User: Here is the target, a gamma-butyrobetaine hydroxylase-like N-terminal domain-containing protein from Planctomycetia, possibly just one domain of it: MDAPKSIEASRDDRELRITWNDGHQSAYGFKYLREQCQCAQCVDEITGELLLDPDSVPTDIQINDAKLVGNYALKIIWSNGHDTGLYTWIRLRELCHSSTGQQPPTGTDD
And here is the starting antibody Fv: VH: QVQLQQSGAELVKPGASVKISCKASGYPFDKFLLNWVKQRPGKGLEWIGQILPGSGYTNYNGKFKGKATLTADKSSSTAYMQFSSLTSEDSAVYFCARFPFPGVESKSYWGQGTTLTVSS VL: DIQMTQTTSSLSASLGDRVSISCRASQDIENYLNWYQQKPDGTVKLLIHYASKLYSGVPSRFSGSGFGTDYSLTITNLEQEDIATYFCQQAILDPLTFGAGTKLEIK
Where do they meet?

Model: The heavy chain faces the target's Glu45 to Gly48 loop, the strand residue Leu86, and a helix bearing Ile90, Arg93 and Glu94. The light chain covers target Val69 to Tyr72. Numbering is sequential along each chain, rather than by an antibody scheme. All structures and outcomes here are computed, with no assay behind them. Each mutant is built on and compared with the incumbent, the best design so far.

User: What does arginine in place of heavy Lys107 do to complex formation?

Model: It is predicted to leave it unaffected. In CDR-H3, the lysine rests against target Glu45 and hydrogen-bonds to it through its backbone. Arginine trades that bond for a salt bridge, apparently an even exchange. Lysine stays.

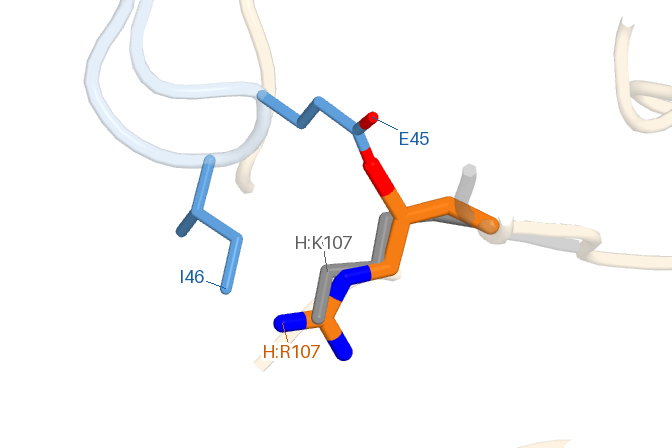
Arginine in place of heavy Lys107 near target Glu45 and Ile46, with the old side chain gray, the new one orange and target residues blue. Here and below, any dashes link polar atoms that lie close in one sampled model; the discussion ignores those that don't recur across predictions.

User: How does arginine in place of heavy Tyr27 look for binding?

Model: Poor; predicted binding deteriorates, so tyrosine stays. This CDR-H1 residue only grazes target Glu45 and Ile46, and the mutant has no reliable pose to inspect. The ring may support its own loop.

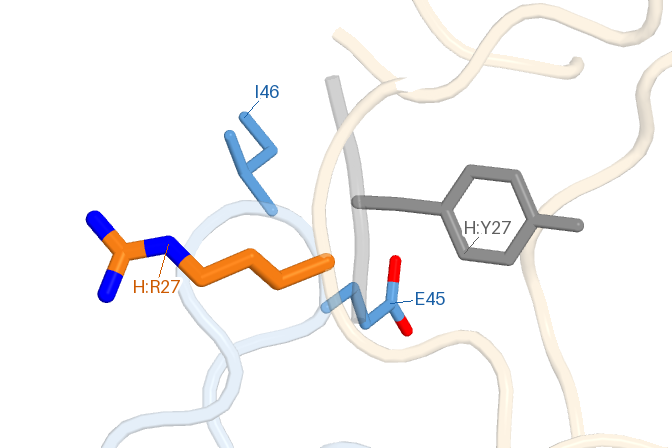
Arginine in place of heavy Tyr27, with target Glu45 and Ile46.

User: What are glutamate in place of heavy Ser106, arginine in place of light Tyr32 and glutamate in place of light Asp94 likely to do together?

Model: Likely diminish binding severely, so all are dropped. In the incumbent, Ser106 hydrogen-bonds to target Glu45, Tyr32 lies against Val69, and Asp94 meets Asn71 and Tyr72. Putting acid beside acid, or charge against valine, could be costly, but the mutant's pose is uncertain and no single change can be blamed.

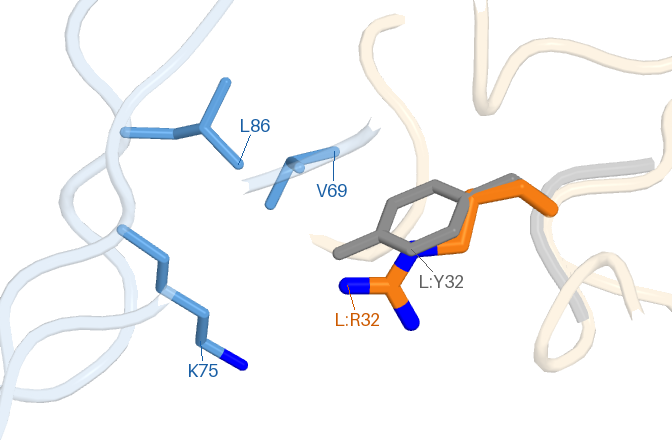
Arginine in place of light Tyr32, laid onto the earlier design's pose, with target Val69, Lys75 and Leu86.

User: Is binding preserved with leucine in place of heavy Asn59, lysine in place of heavy Arg98 and tryptophan in place of light Leu96?

Model: Yes, essentially preserved in the prediction. Leucine swaps a hydrogen bond to target Met1 for packing, and lysine keeps the salt bridge to Glu45. Tryptophan reaches target Tyr72, but light Asp94 loses its packing there. The incumbent stands.

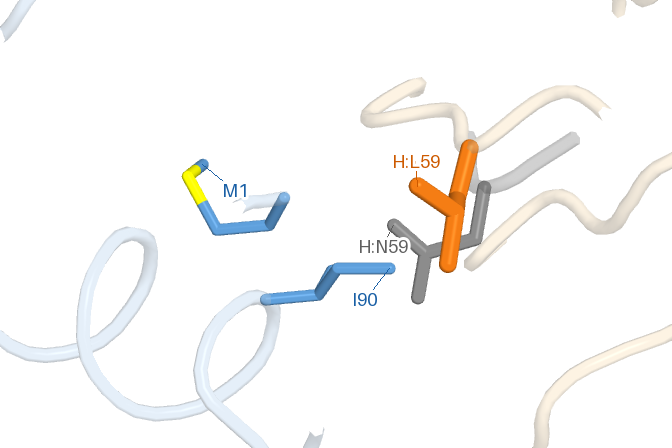
Leucine in place of heavy Asn59, with target Met1 and Ile90.

User: Is this binder improved by methionine in place of light Asp94?

Model: It appears so, and this mutant becomes the incumbent. Both CDR-L3 residues bond to target Asn71 through their backbone and lie against Tyr72, but a nonpolar side chain probably suits that ring better than a carboxylate, which is costly to shield from water. Elsewhere, heavy Lys31, Leu33 and Ser55 gain contacts with target Gly48, Ile90 and Glu94, respectively.

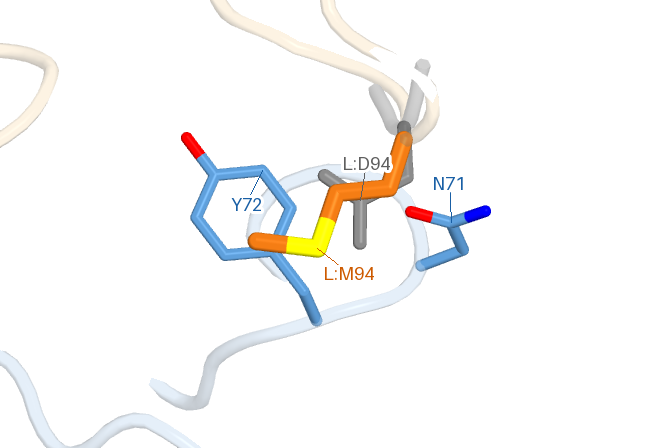
Methionine in place of light Asp94, with target Asn71 and Tyr72.

User: Predict complex formation with threonine in place of both heavy Pro28 and Pro102, and proline in place of heavy Ser106.

Model: It is predicted to be unaffected. Position 28 trades packing along target Ile46 to Gly48 for a hydrogen bond to Gly48's backbone. Position 102 withdraws from Val69 and Tyr72 and only brushes Leu86, which heavy Phe101 now meets. Position 106 skims Glu45 either way. None is kept.

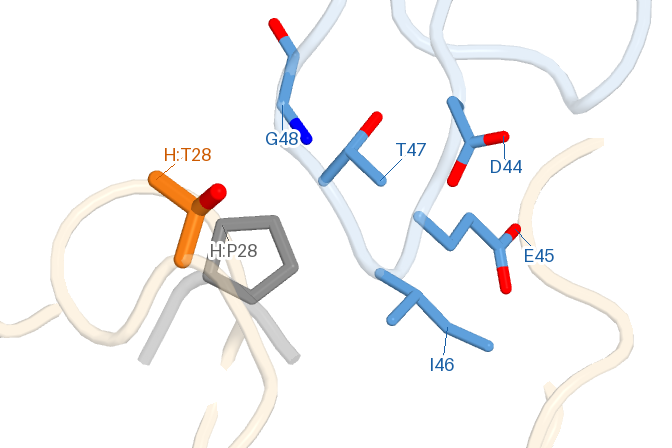
Threonine in place of heavy Pro28, with target Asp44 through Gly48.

User: How does binding look with leucine in place of heavy Gly54 and asparagine in place of both heavy Gly56 and Ser106?

Model: Unremarkable, with predicted binding unchanged. Leucine settles against target Glu94, Asn106 makes a backbone bond to Glu45, and position 56 stays off the target. Heavy Lys31 and Ser55 each lose a hydrogen bond, perhaps offsetting the gains. The incumbent remains.

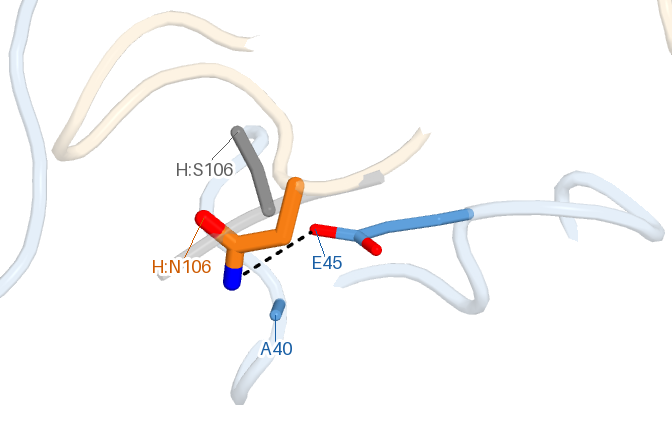
Asparagine in place of heavy Ser106, with target Ala40 and Glu45.

User: What's leucine in place of heavy Pro102 likely to do?

Model: Likely nothing. Both nonpolar residues cover target Val69, Tyr72 and Leu86, while neighbouring CDR-H3 contacts rearrange without evident benefit. Proline stays.

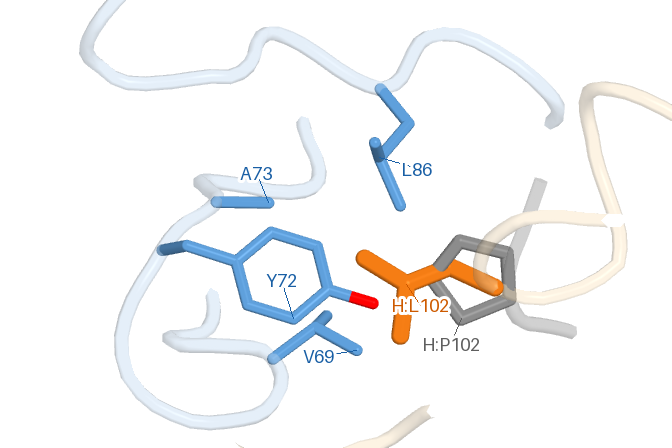
Leucine in place of heavy Pro102, with target Val69, Tyr72, Ala73 and Leu86.

User: Is binding preserved with isoleucine in place of light Met94?

Model: Yes, it is predicted to hold about level. Isoleucine keeps the backbone bond to target Asn71 and the packing on Tyr72, suggesting that nonpolar character matters more than methionine's particular shape. Methionine is retained.

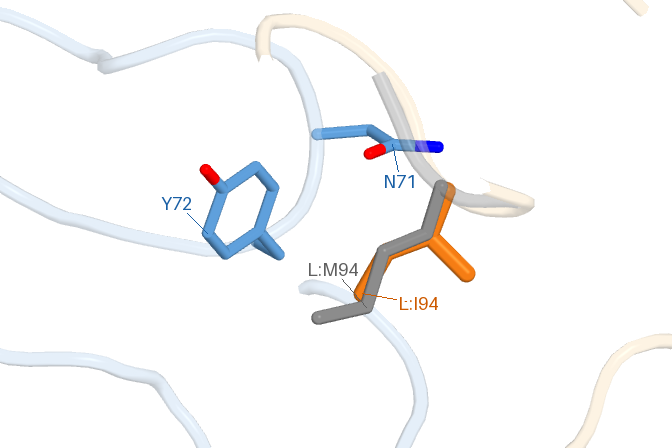
Isoleucine in place of light Met94, with target Asn71 and Tyr72.

User: Is the binder improved by threonine in place of heavy Asp30, arginine in place of heavy Tyr57 and serine in place of heavy Glu105?

Model: It appears so, and all three enter the incumbent. In CDR-H2, arginine gives up tyrosine's contacts with target Met1, Glu94 and His97 but forms a salt bridge with Asp2. It still lies against Ile90 and Arg93, despite the latter's like charge. Position 105 goes from grazing Ala40 to hydrogen-bonding with Glu45, while position 30 makes no lasting contact. Shedding acids near an acidic site may help, but the credit cannot be divided.

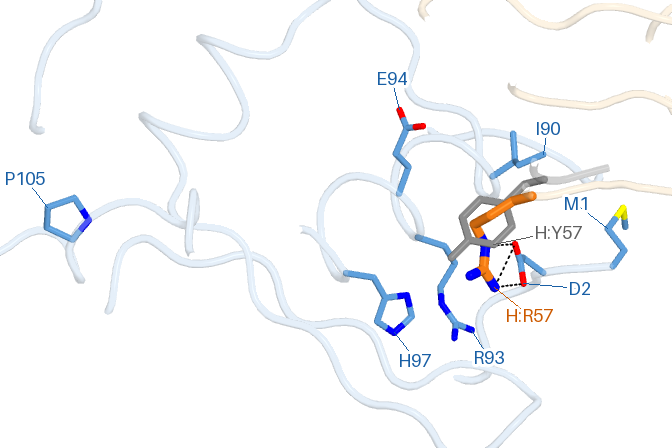
Arginine in place of heavy Tyr57, with target Met1, Asp2, Ile90, Arg93, Glu94, His97 and Pro105.

User: What does histidine in place of heavy Val104 mean for complex formation?

Model: No real effect is predicted. The side chain leaves target Leu86 for Gln38, while heavy Phe101 picks up Leu86, possibly compensating. Valine stays.

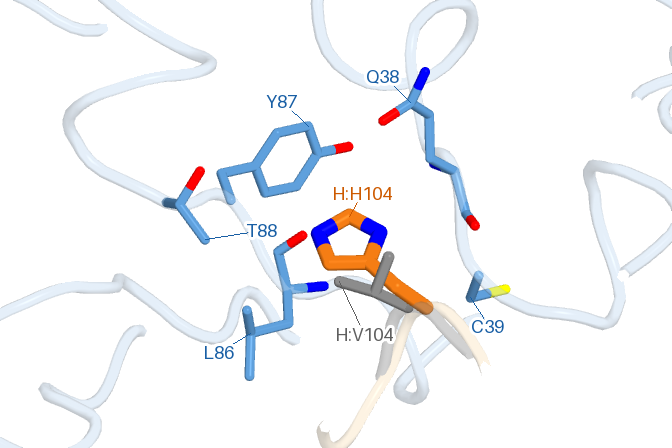
Histidine in place of heavy Val104, with target Gln38, Cys39, Leu86, Tyr87 and Thr88.

User: How does tyrosine in place of heavy Pro102 look?

Model: Unremarkable; computed binding is unchanged. In this incumbent the proline only brushes target Leu86, and the larger ring does no more. It is not adopted.

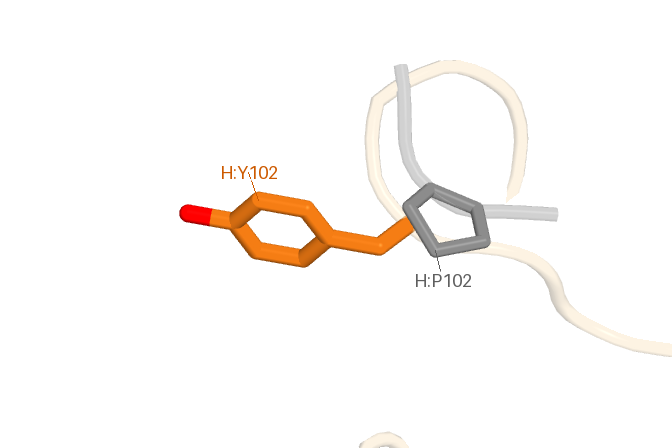
Tyrosine in place of heavy Pro102, with no target residue close enough to draw.

User: What's leucine in place of heavy Phe101 likely to do to binding?

Model: Likely enhance it, making this mutant the incumbent. Phenylalanine rests on target Tyr72, whereas leucine reaches both Tyr72 and Leu86. A smaller, branched side chain seems to fit between them better than a flat ring.

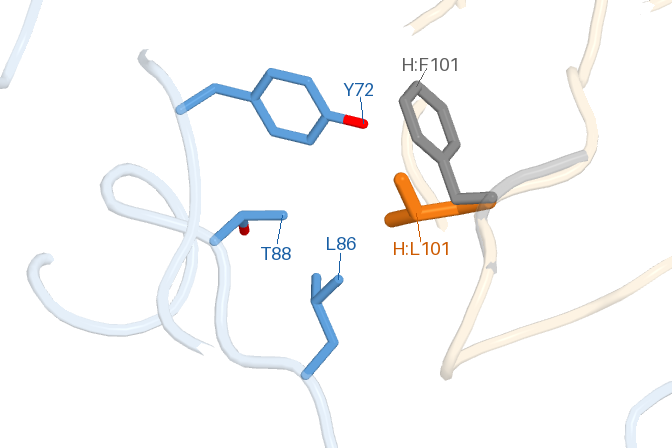
Leucine in place of heavy Phe101, with target Tyr72, Leu86 and Thr88.

User: Is binding preserved with isoleucine in place of heavy Thr58?

Model: No, it's predicted to be reduced, so threonine stays. Both residues skim target Ile90, and isoleucine also skims Met1, which explains little. The cost may be indirect: heavy Lys31 and Ser55 lose hydrogen bonds to target Gln38 and Glu94, and heavy Leu101 slips off Leu86.

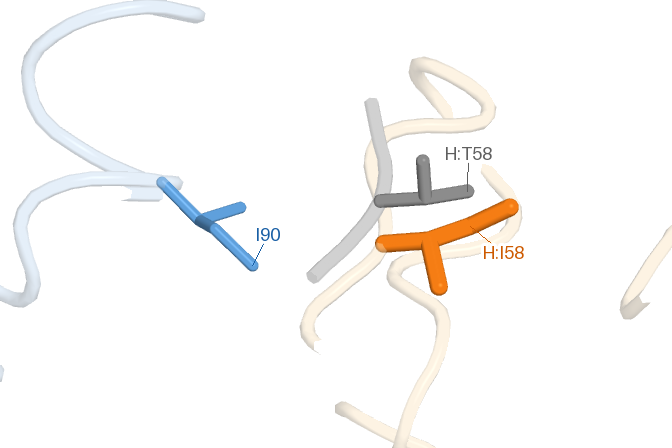
Isoleucine in place of heavy Thr58, with target Ile90.

User: Is the binder improved by aspartate in place of heavy Arg57?

Model: It appears not; predicted binding worsens. Aspartate touches target Met1 and Ile90 but loses the Asp2 salt bridge and the packing on Arg93, and heavy Ser55 loses its bonds to Glu94. A short acid is probably ill suited near Asp2 and Glu94. Arginine remains.

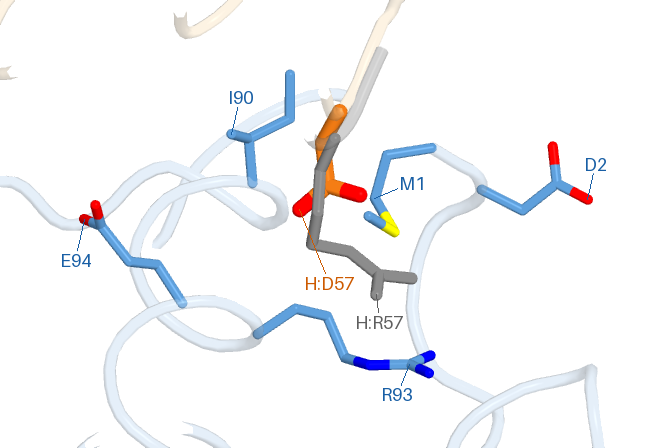
Aspartate in place of heavy Arg57, with target Met1, Asp2, Ile90, Arg93 and Glu94.

User: Predict the effect of histidine in place of light Met94 on complex formation.

Model: It is predicted to be disfavoured. Histidine keeps the contacts with target Asn71 and Tyr72 but not the one methionine now makes with Met1, and light Ile92 comes away from Gly70. Like the aspartate result, this suggests that polar side chains fit less well here. Methionine stays.

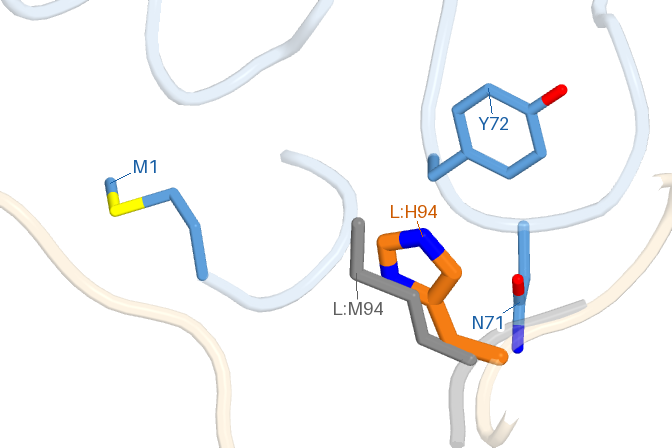
Histidine in place of light Met94, with target Met1, Asn71 and Tyr72.

User: How does tyrosine in place of heavy Leu33 look for binding?

Model: Very poor; predicted binding deteriorates sharply, and leucine stays. Tyrosine keeps the packing on target Ile90, adds packing and a hydrogen bond at Thr88, and comes with new bonds to Glu45 elsewhere. Yet heavy Leu52 and Ser55 lose contacts with Glu94, and heavy Lys31 with Gln38. The bulky ring may shift the antibody on the helix, showing that added contacts need not mean a better fit.

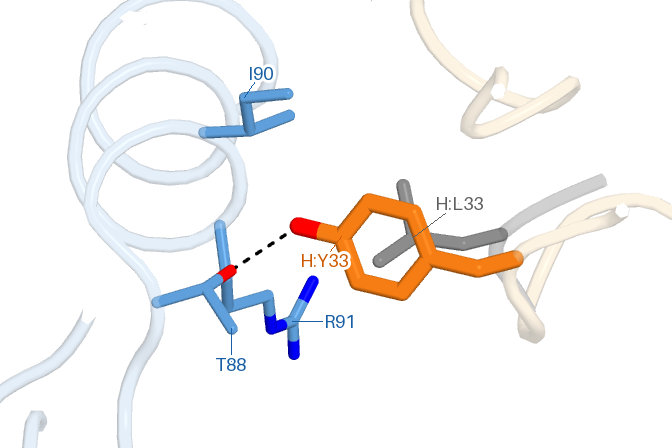
Tyrosine in place of heavy Leu33, with target Thr88, Ile90 and Arg91.

User: What's valine in place of heavy Pro28 likely to do?

Model: Likely nothing. Both small nonpolar residues sit against target Thr47 and Gly48, so proline is retained.

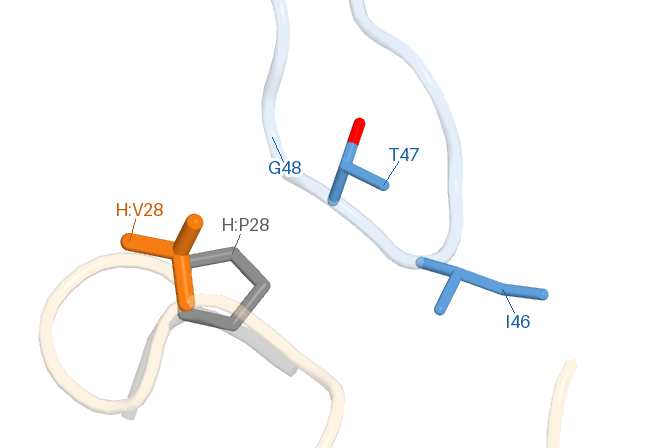
Valine in place of heavy Pro28, with target Ile46, Thr47 and Gly48.

User: Which design comes out best?

Model: The one with light Met94 and heavy Thr30, Arg57, Leu101 and Ser105. It is predicted to bind far better than the start, with a confidently modelled interface.
Its sequence: VH: QVQLQQSGAELVKPGASVKISCKASGYPFTKFLLNWVKQRPGKGLEWIGQILPGSGRTNYNGKFKGKATLTADKSSSTAYMQFSSLTSEDSAVYFCARFPLPGVSSKSYWGQGTTLTVSS VL: DIQMTQTTSSLSASLGDRVSISCRASQDIENYLNWYQQKPDGTVKLLIHYASKLYSGVPSRFSGSGFGTDYSLTITNLEQEDIATYFCQQAILMPLTFGAGTKLEIK

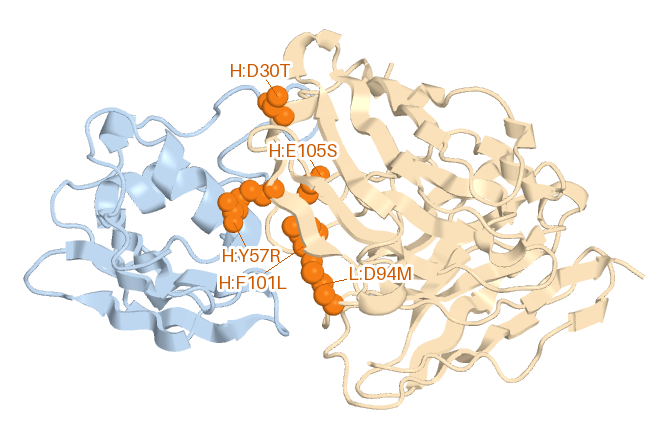
The whole final complex, target pale blue and binder pale orange, with side chains that differ from the start as orange spheres.

User: What does this target want from a binder?

Model: The predictions favour nonpolar, non-aromatic side chains around target Tyr72 and Leu86: leucine at heavy 101 and methionine or isoleucine at light 94, with CDR-L3 backbone bonds to Asn71 and Tyr72. On the helix, they favour leucine at heavy 33 against Ile90, in a pose where heavy Leu52 and Ser55 hold Glu94. Heavy 57 does better with a long, positive side chain reaching target Asp2 than with an acid. Target Glu45 is met by hydrogen-bond donors in CDR-H3: heavy Arg98, Ser105 and Ser106 in the best design. Heavy 28, 102, 104 and 107 tolerate the replacements tried.

The predictions argue against aspartate or histidine at light 94 and, in the heavy chain, arginine at 27, isoleucine at 58, aspartate at 57 and especially tyrosine at 33. They also disfavour combining glutamate at heavy 106 and light 94 with arginine at light 32.